# Nanobody recognition of a methionine-rich surface on a DUF4136 protein

A surface rich in methionine poses a problem of fit, because its flexible, nonpolar side chains offer ample area to bury but few directional bonds to hold a partner in place. The site examined here, on a DUF4136 domain-containing protein from Bacteroides, combined a methionine-rich helix with hydrophobic strand residues and a partly charged rim. All structures and binding effects were computed, and would have to be confirmed by experiment.

Target sequence: MLLVCTPMLFAGNINDLFEKWKKDYQKSELVKWEEKIATEKDNAEIREESGIADLSVKKGEGFESSSAEVAKVLRADMANLKIDQPFVPIFNQKLPDNTLITILGHKGSKNWDKAYIVVVDKNNKSTVFRVEGSLSDASYKEHIESTVAMINQMAAMMSMMK

Starting nanobody: QVQLVETGGGLVQPGGSLRLSCTASGFKGPIVYLTWYRQAPGKQRELVAVIMNLGDIDNYTDSVRGRFTISRDNTKNMVYLQMNSLKPEDTAVYYCNVNGTDSWGQGTQVTVSS

Predicted starting complex, target first:
């Protein structure tokens, strides 16, 4: 039996890829599609937990999947991802166990207004989200850059483990 | 100030199991990753396991791979180390750590002896 998996190689930015995946998967049984509009209570909790007072989240949407076929498409699409302004890589690496982690921010006119998260782990579990909200440049520099440094430290640590 | 409290150590026979727990408090900002280290008498502290606060992302040193499992409960700021098939070589004080901070707890002693 020949299972035809034809990943559509797509040379575009992360939002173009997200819209492609939404079109392909939003109603598919291969993923669990989710969407949530954040409440002010949600945001109060997010600010308390993060320590970032001007962080706000408006909406999150995306999916989780345990499908190896979805994981293969995501890995192929992310290998062809183009990253240009206004998109900025917050974290974009493949870990030693072949886990893919990509976190991109979108810089709006005044604030960071979107984030894209793509994780494909070693067990072919996929997590993909687009988060819409607001974060100032000052808070990004104070909190997100240090968070990225810690992610890089962890990735190096995982590389060295035998 | 960050405070780390390790519990769950004890004396166990070879082949036995223990579950270590770590509670982090006084922390400001996001938790990115958590680790377990151990230090045997006369040796340097060594990394045992790491877990990232995102996805199913964990790793282990080869000497414990397949026997130890790191996990966390995000709702309680807790991290665990399930230790199975324990060997005398696993005898050490075990420490957790958050985000690679210089803050350390007192650790919990694990002794594997017949």
């Amino acid at each position: 039996m020949l299972l035809v998996c034809t990943p559509m190689l797509f040379a575009g930015n992360i939002n173009d890829l997200f819209e492609k995946w939404k079109k392909d998967y939003q109603k598919s049984e291969l993923v669990k599609w989710e969407e949530k509009i954040a409440t002010e209570k949600d945001n109060a909790e997010i600010r308390e937990e993060s320590g970032i007072a001007d962080l706000s989240v408006k909406k999150g949407e995306g999916f989780e999947s345990s499908s190896a076929e979805v994981a293969k498409v995501l890995r192929a699409d992310m290998a062809n991802l183009k990253i240009d302004q206004p998109f900025v890589p917050i974290f974009n690496q493949k870990l030693p166990d072949n886990t893919l982690i990509t976190i991109l921010g979108h810089k709006g006119s005044k604030n960071w207004d979107k984030a894209y998260i793509v994780v494909v782990d070693k067990n072919n579990k996929s997590t993909v989200f687009r988060v819409e909200g607001s974060l100032s440049d000052a808070s990004y520099k104070e909190h997100i850059e240090s968070t990225v440094a810690m992610i890089n430290q962890m990735a190096a640590m995982m590389s060295m483990m035998k | 100030q960050v405070q780390l409290v390790e519990t769950g150590g004890g004396l166990v026979q070879p082949g036995g199991s223990l579950r270590l727990s770590c509670t982090a408090s006084g922390f400001k900002g996001p938790i990115v990753y958590l680790t377990w280290y151990r230090q045997a008498p006369g040796k340097q502290r060594e990394l045992v396991a790491v877990i990232m606060n995102l996805g199913d992302i964990d790793n282990y040193t080869d000497s414990v791979r397949g026997r130890f499992t790191i996990s966390r409960d995000n709702t309680k700021n807790m991290v665990y180390l399930q230790m199975n098939s324990l060997k005398p070589e696993d005898t050490a004080v075990y420490y957790c750590n958050v985000n690679g901070t210089d803050s350390w707890g007192q650790g919990t002693q694990v002794t594997v002896s017949s």

Residues are numbered sequentially along each chain, without an antibody numbering scheme. Each design was compared with the parent sequence, meaning the best design up to that point.

## The face against the methionine-rich helix

Mutating the nanobody's methionine 52 to alanine gave a far poorer predicted binder. In CDR2, Met52 had lain against the target's strand residue Ile101 and helix residues Ile151 and Met154. The mutant could not be placed reliably, probably because a methyl group could not span that space.

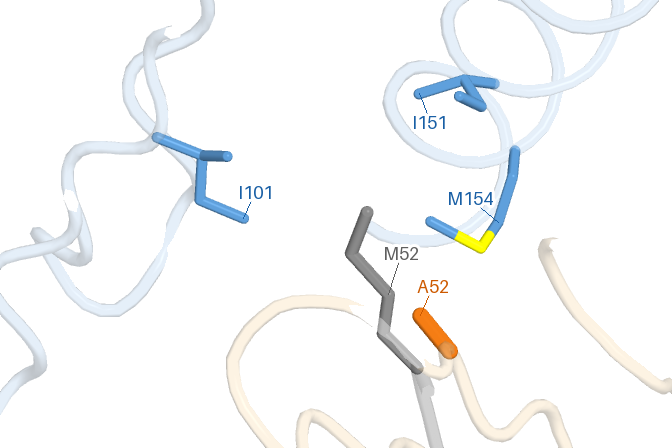
Methionine 52 to alanine near target Ile101, Ile151 and Met154, with the old side chain gray, the new one orange and target residues blue. Here and below, any dashes link polar atoms that lie close in one sampled model; the description keeps to bonds found in a majority of the models.

Valine 50 to isoleucine, also in CDR2, was neutral by the score. Valine had contacted the target's Met161, while isoleucine also reached Met154, Met157 and Met158. Nanobody Met52 lost its contact with Ile151, which may have offset the gain.

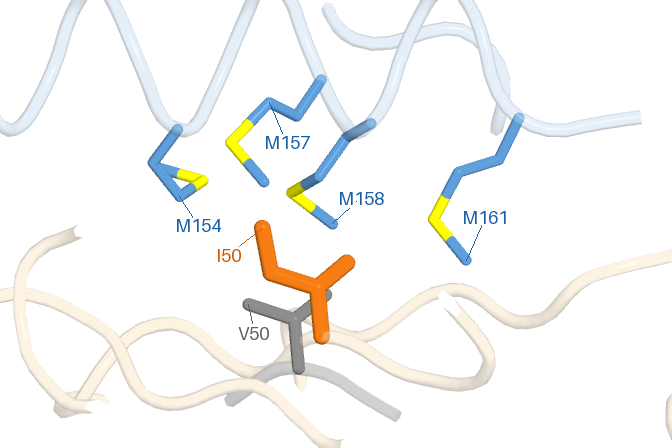
Valine 50 to isoleucine beside target Met154, Met157, Met158 and Met161.

A design pairing threonine 35 to arginine with asparagine 99 to leucine was strongly disfavored by the calculation. Thr35 in CDR1 had grazed the target's Met157, and Asn99 in CDR3 had rested on Met150. No reliable complex emerged, and the two effects could not be separated.

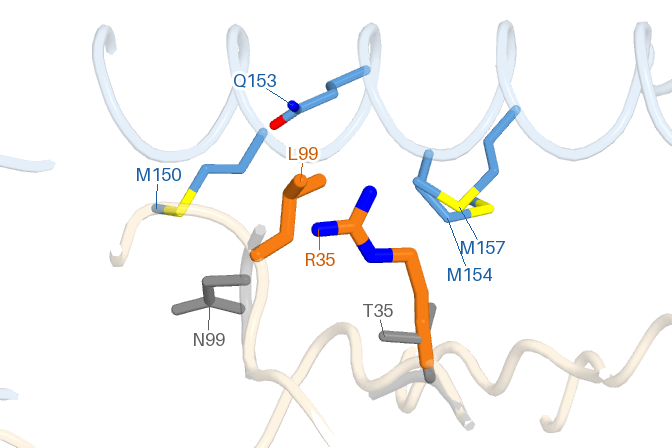
Threonine 35 to arginine and asparagine 99 to leucine, overlaid on the earlier pose near target Met150, Gln153, Met154 and Met157.

Threonine 35 to leucine with asparagine 59 to phenylalanine underperformed severely in silico. Asn59 in CDR2 had hydrogen-bonded to the backbone of target Met158 and contacted Met158 and Met161. Phenylalanine could not make that bond, and either larger side chain might have crowded the helix, but the binding mode was too uncertain to tell.

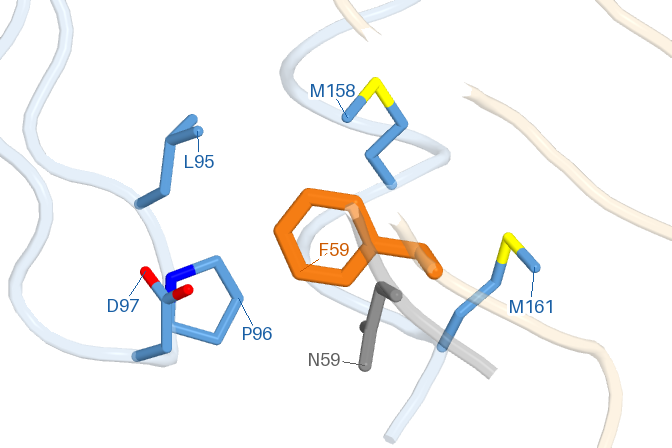
Asparagine 59 to phenylalanine near target Leu95, Pro96, Asp97, Met158 and Met161.

## The CDR1 and CDR2 loops

Proline 30 to isoleucine with aspartate 56 to asparagine was superior by the score, and became the parent sequence. Pro30 had only brushed the target's Thr147, whereas Ile30 packed against Thr147 and Ile52. Residue 56 stayed peripheral, shedding a negative charge near target Asp121.

Nanobody Lys28 gained a hydrogen bond to the backbone of target Glu48, and Gly29 formed backbone bonds with Glu49 and Ser50. In exchange, Met52 lost target Ile151, Leu54 lost Val119, and Asp58 lost its backbone bond with Lys122. Removing proline may have let CDR1 settle against the target, although neither mutation was tested alone.

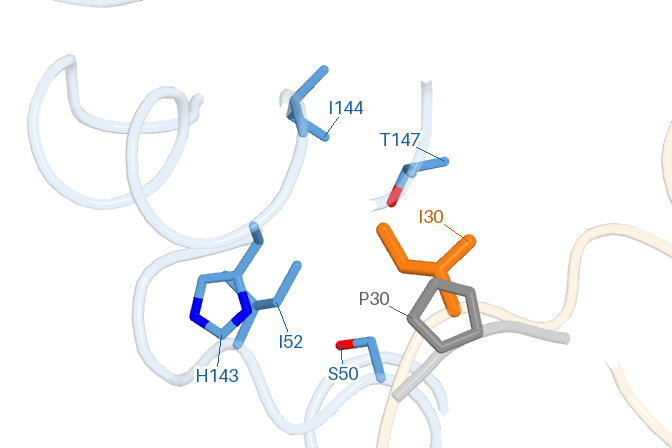
Proline 30 to isoleucine among target Ser50, Ile52, His143, Ile144 and Thr147.

Tyrosine 33 to phenylalanine with asparagine 59 to aspartate left predicted binding about level. The CDR1 ring lost its hydrogen bond to target Gln153, but kept its packing on Gln153, Met154 and Met157 and added Met150. Asp59 traded the bond to Met158 for a salt bridge with target Lys162, while approaching the like-charged Asp97. Packing increased around CDR2, but the bonds from Lys28 and Gly29 disappeared, so gains and losses may have cancelled.

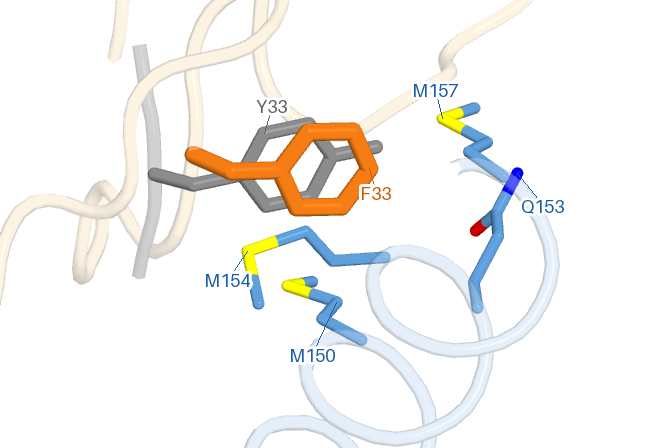
Tyrosine 33 to phenylalanine against target Met150, Gln153, Met154 and Met157.

Tyrosine 33 to tryptophan was predicted to destabilize the complex greatly. The indole still met the target's Met154 and Met157, but neither bonded to nor packed on Gln153. Nanobody Lys28 lost its bond to Glu48, although Asp58 gained a salt bridge with Lys122. Since phenylalanine had been tolerated in the paired design, ring size was a likelier cause than the missing hydroxyl.

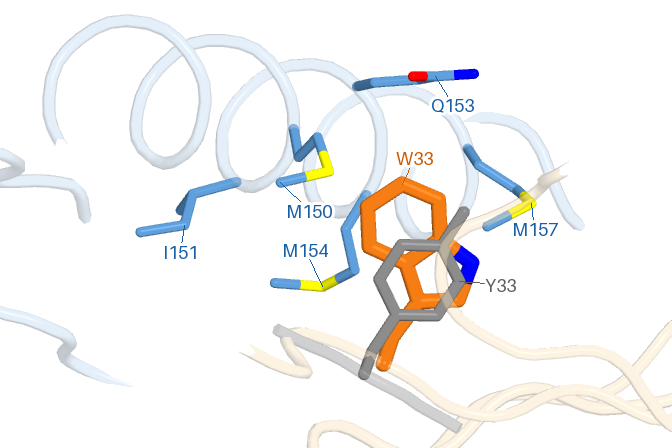
Tyrosine 33 to tryptophan against target Met150, Ile151, Gln153, Met154 and Met157.

With glycine 55 to serine, the design was far inferior by the score. This CDR2 position moved from the fringe of target Thr127 to that of Leu95, which nanobody Ile57 now contacted. Gly29 lost its bond to target Ser50, and Ile30 left Ile52 and Thr147. The polar side chain may have fitted poorly here and displaced the nanobody.

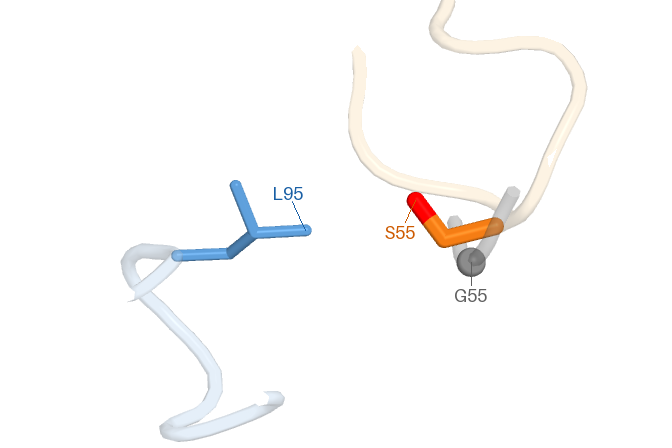
Glycine 55 to serine near target Leu95, with the old binder overlaid on the new pose.

The calculation was indifferent to isoleucine 51 to leucine. Neither side chain at this CDR2 position made lasting contact with the target. Backbone-directed bonds from nanobody Lys28 to Glu48 and from Thr61 to Lys162 were lost at no evident cost.

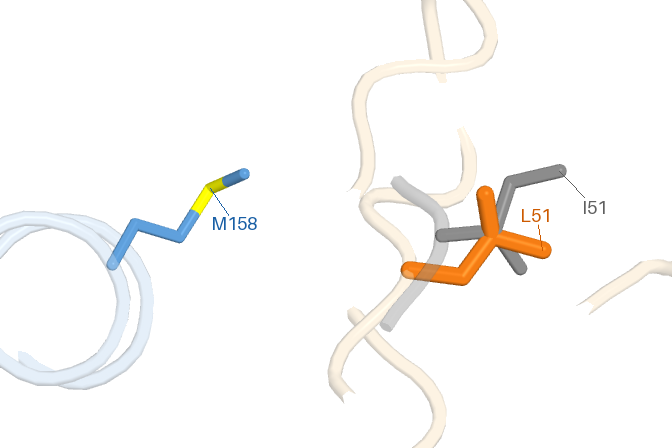
Isoleucine 51 to leucine, shown with target Met158.

Valine 32 to phenylalanine with asparagine 99 to valine produced a much poorer predicted binder. Val32 in CDR1 had nestled among the target's Thr147, Met150 and Ile151, with Asn99 also on Met150. The model found no dependable arrangement. An aromatic ring may have been too large for valine's place, but the second mutation could also have contributed.

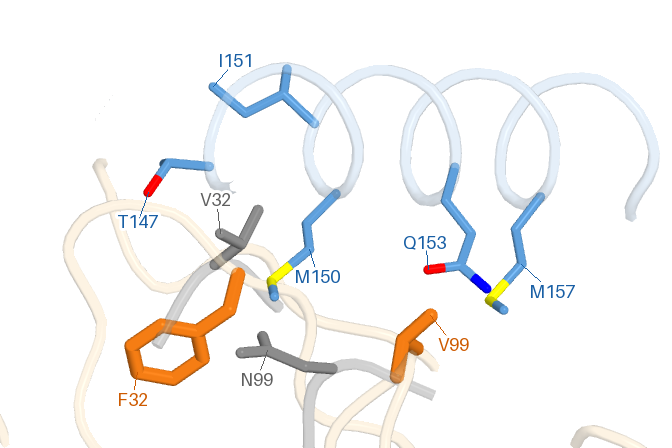
Valine 32 to phenylalanine and asparagine 99 to valine, overlaid on the earlier pose near target Thr147, Met150, Ile151, Gln153 and Met157.

Isoleucine 30 to leucine performed on a par with the parent sequence in silico. Leucine leaned on the target's Ser50 instead of Ile52 and Thr147, and nanobody Val50 lost contact with Met158. The exact branching at position 30 therefore seemed unimportant.

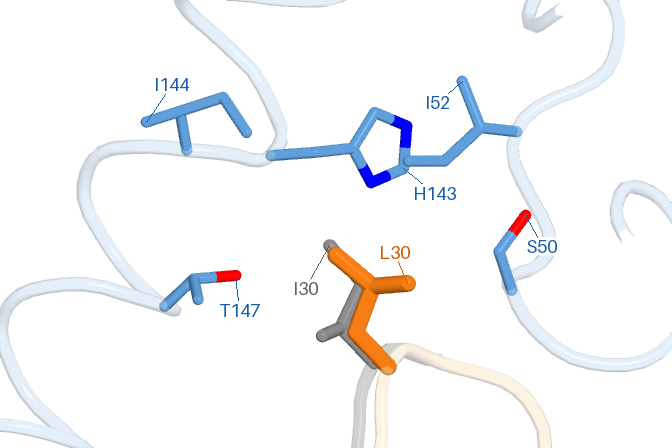
Isoleucine 30 to leucine among target Ser50, Ile52, His143, Ile144 and Thr147.

Aspartate 58 to threonine was favored by the calculation and was carried into the parent sequence. Both side chains at this CDR2 position only skimmed the target's Lys122 and Met158, so the contacts did not explain the gain. A neutral residue may have been cheaper to desolvate than a carboxylate lacking a steady partner.

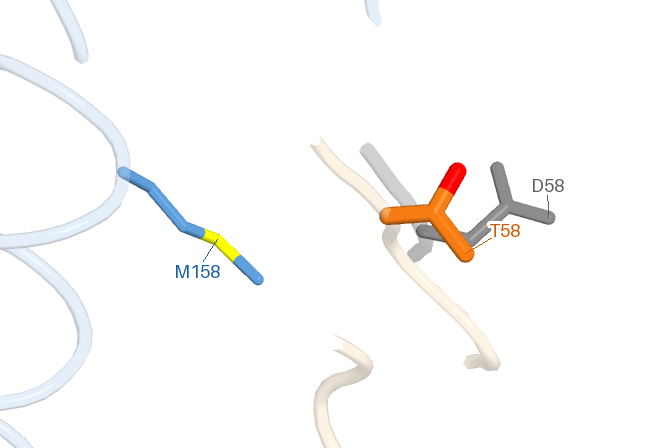
Aspartate 58 to threonine near target Met158.

## Packing against the helix and strands

Valine 32 to leucine was heavily disfavored by the calculation. Leucine retained the target's Met150 and Ile151 and added Thr147, but the nanobody lost bonds from Lys28 to Glu48, Gly29 to Glu49 and Thr61 to Lys162. As suspected for phenylalanine, extra bulk may have pushed the partners out of alignment.

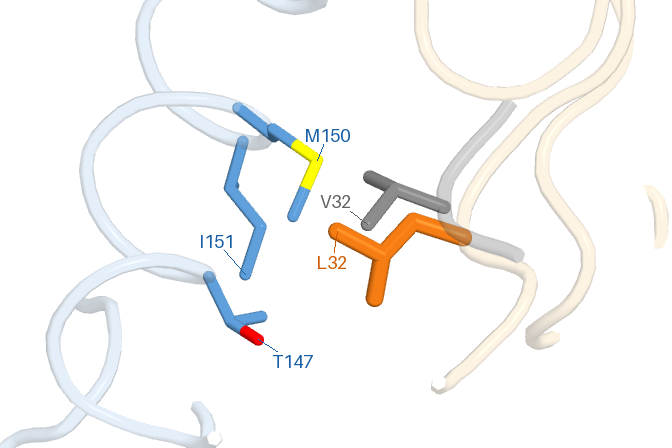
Valine 32 to leucine against target Thr147, Met150 and Ile151.

Valine 50 to isoleucine, repeated in this parent sequence, made no appreciable difference to the score. Valine already reached the target's Met157, Met158 and Met161, and isoleucine contacted the same residues.

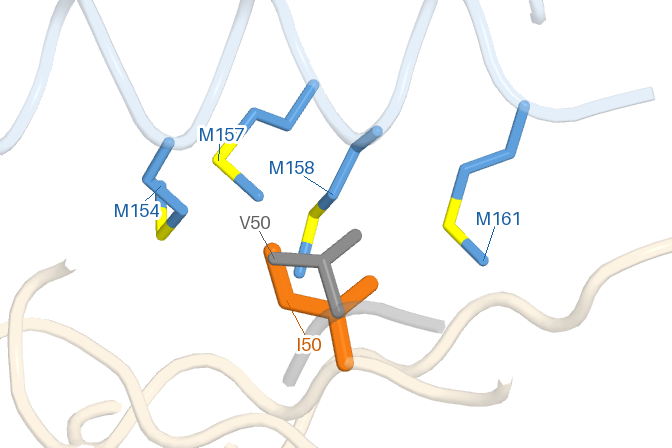
Valine 50 to isoleucine beside target Met154, Met157, Met158 and Met161.

Threonine 35 to arginine alone was predicted to destabilize the complex severely. Both side chains packed on the target's Met157, and nanobody Val32 and Tyr33 even gained Thr147 and Met150, respectively, so lost contacts were not the explanation. Burying a charge beside methionine was plausibly costly, as was the bulk shared with leucine at this position. This mutation could have sufficed to spoil its earlier pairing with Leu99.

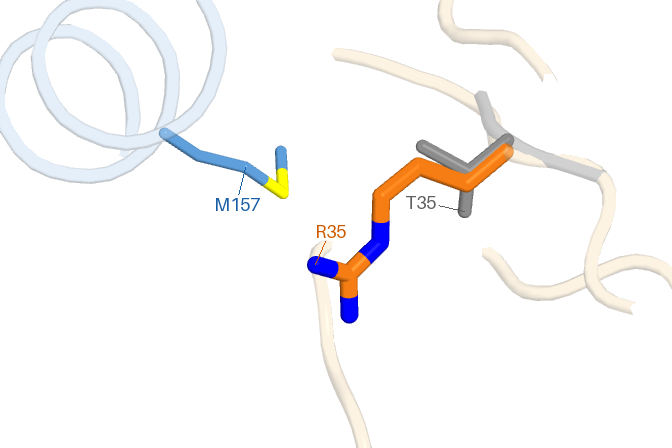
Threonine 35 to arginine beside target Met157.

Glycine 55 to alanine outperformed the parent sequence in silico and was retained. Where glycine had hardly reached the target's Thr127, the methyl group packed on both Val119 and Thr127, and nanobody Tyr33 gained packing on Gln153. The contrast with serine, tested in an earlier parent sequence, suggested room for a small nonpolar group but not for a hydroxyl.

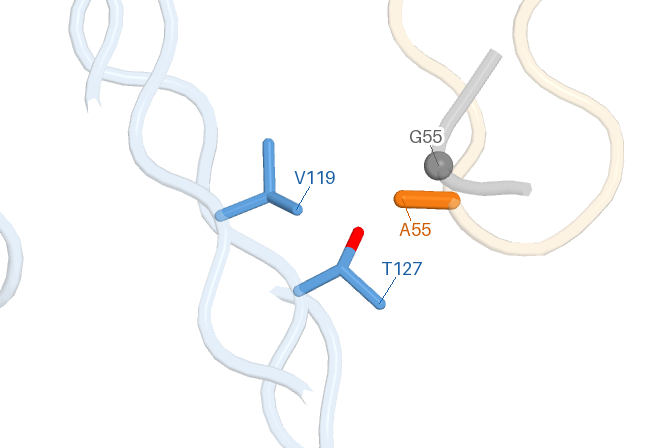
Glycine 55 to alanine against target Val119 and Thr127.

## The interface as a whole

The best design carried proline 30 to isoleucine, glycine 55 to alanine, aspartate 56 to asparagine and aspartate 58 to threonine. It was a far better predicted binder than the starting nanobody, and its interface was modelled with confidence.

Final nanobody: QVQLVETGGGLVQPGGSLRLSCTASGFKGIIVYLTWYRQAPGKQRELVAVIMNLANITNYTDSVRGRFTISRDNTKNMVYLQMNSLKPEDTAVYYCNVNGTDSWGQGTQVTVSS

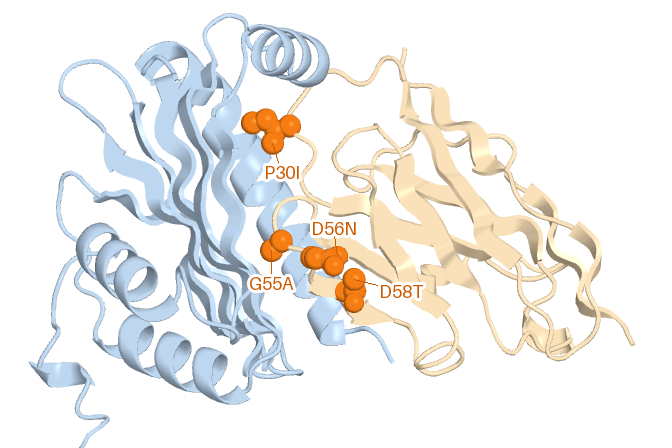
The whole final complex, with the target pale blue, the binder pale orange and side chains differing from the start as orange spheres.

The predictions favored a closely fitted, largely nonpolar face against the target's helix from Met150 to Met161. On the nanobody, this meant a compact valine at 32, a tyrosine or perhaps phenylalanine at 33, a small threonine at 35, valine or isoleucine at 50 and a long methionine at 52. Leu47 and Asn99 completed this face, while Leu54, a small alanine at 55 and Ile57 covered the target's strands.

At the edges, the calculation favored a neutral threonine at 58 and, jointly, an aliphatic residue at 30 with asparagine at 56. Lys28 and Gly29 bonded to the target's Glu48 to Ser50, and Asn59, Thr61 and Asp62 secured the far end of the helix through Met158 and Lys162. The predictions argued against shortening Met52, enlarging residues 32, 33 or 35, placing a charge at 35 or introducing a hydroxyl at 55.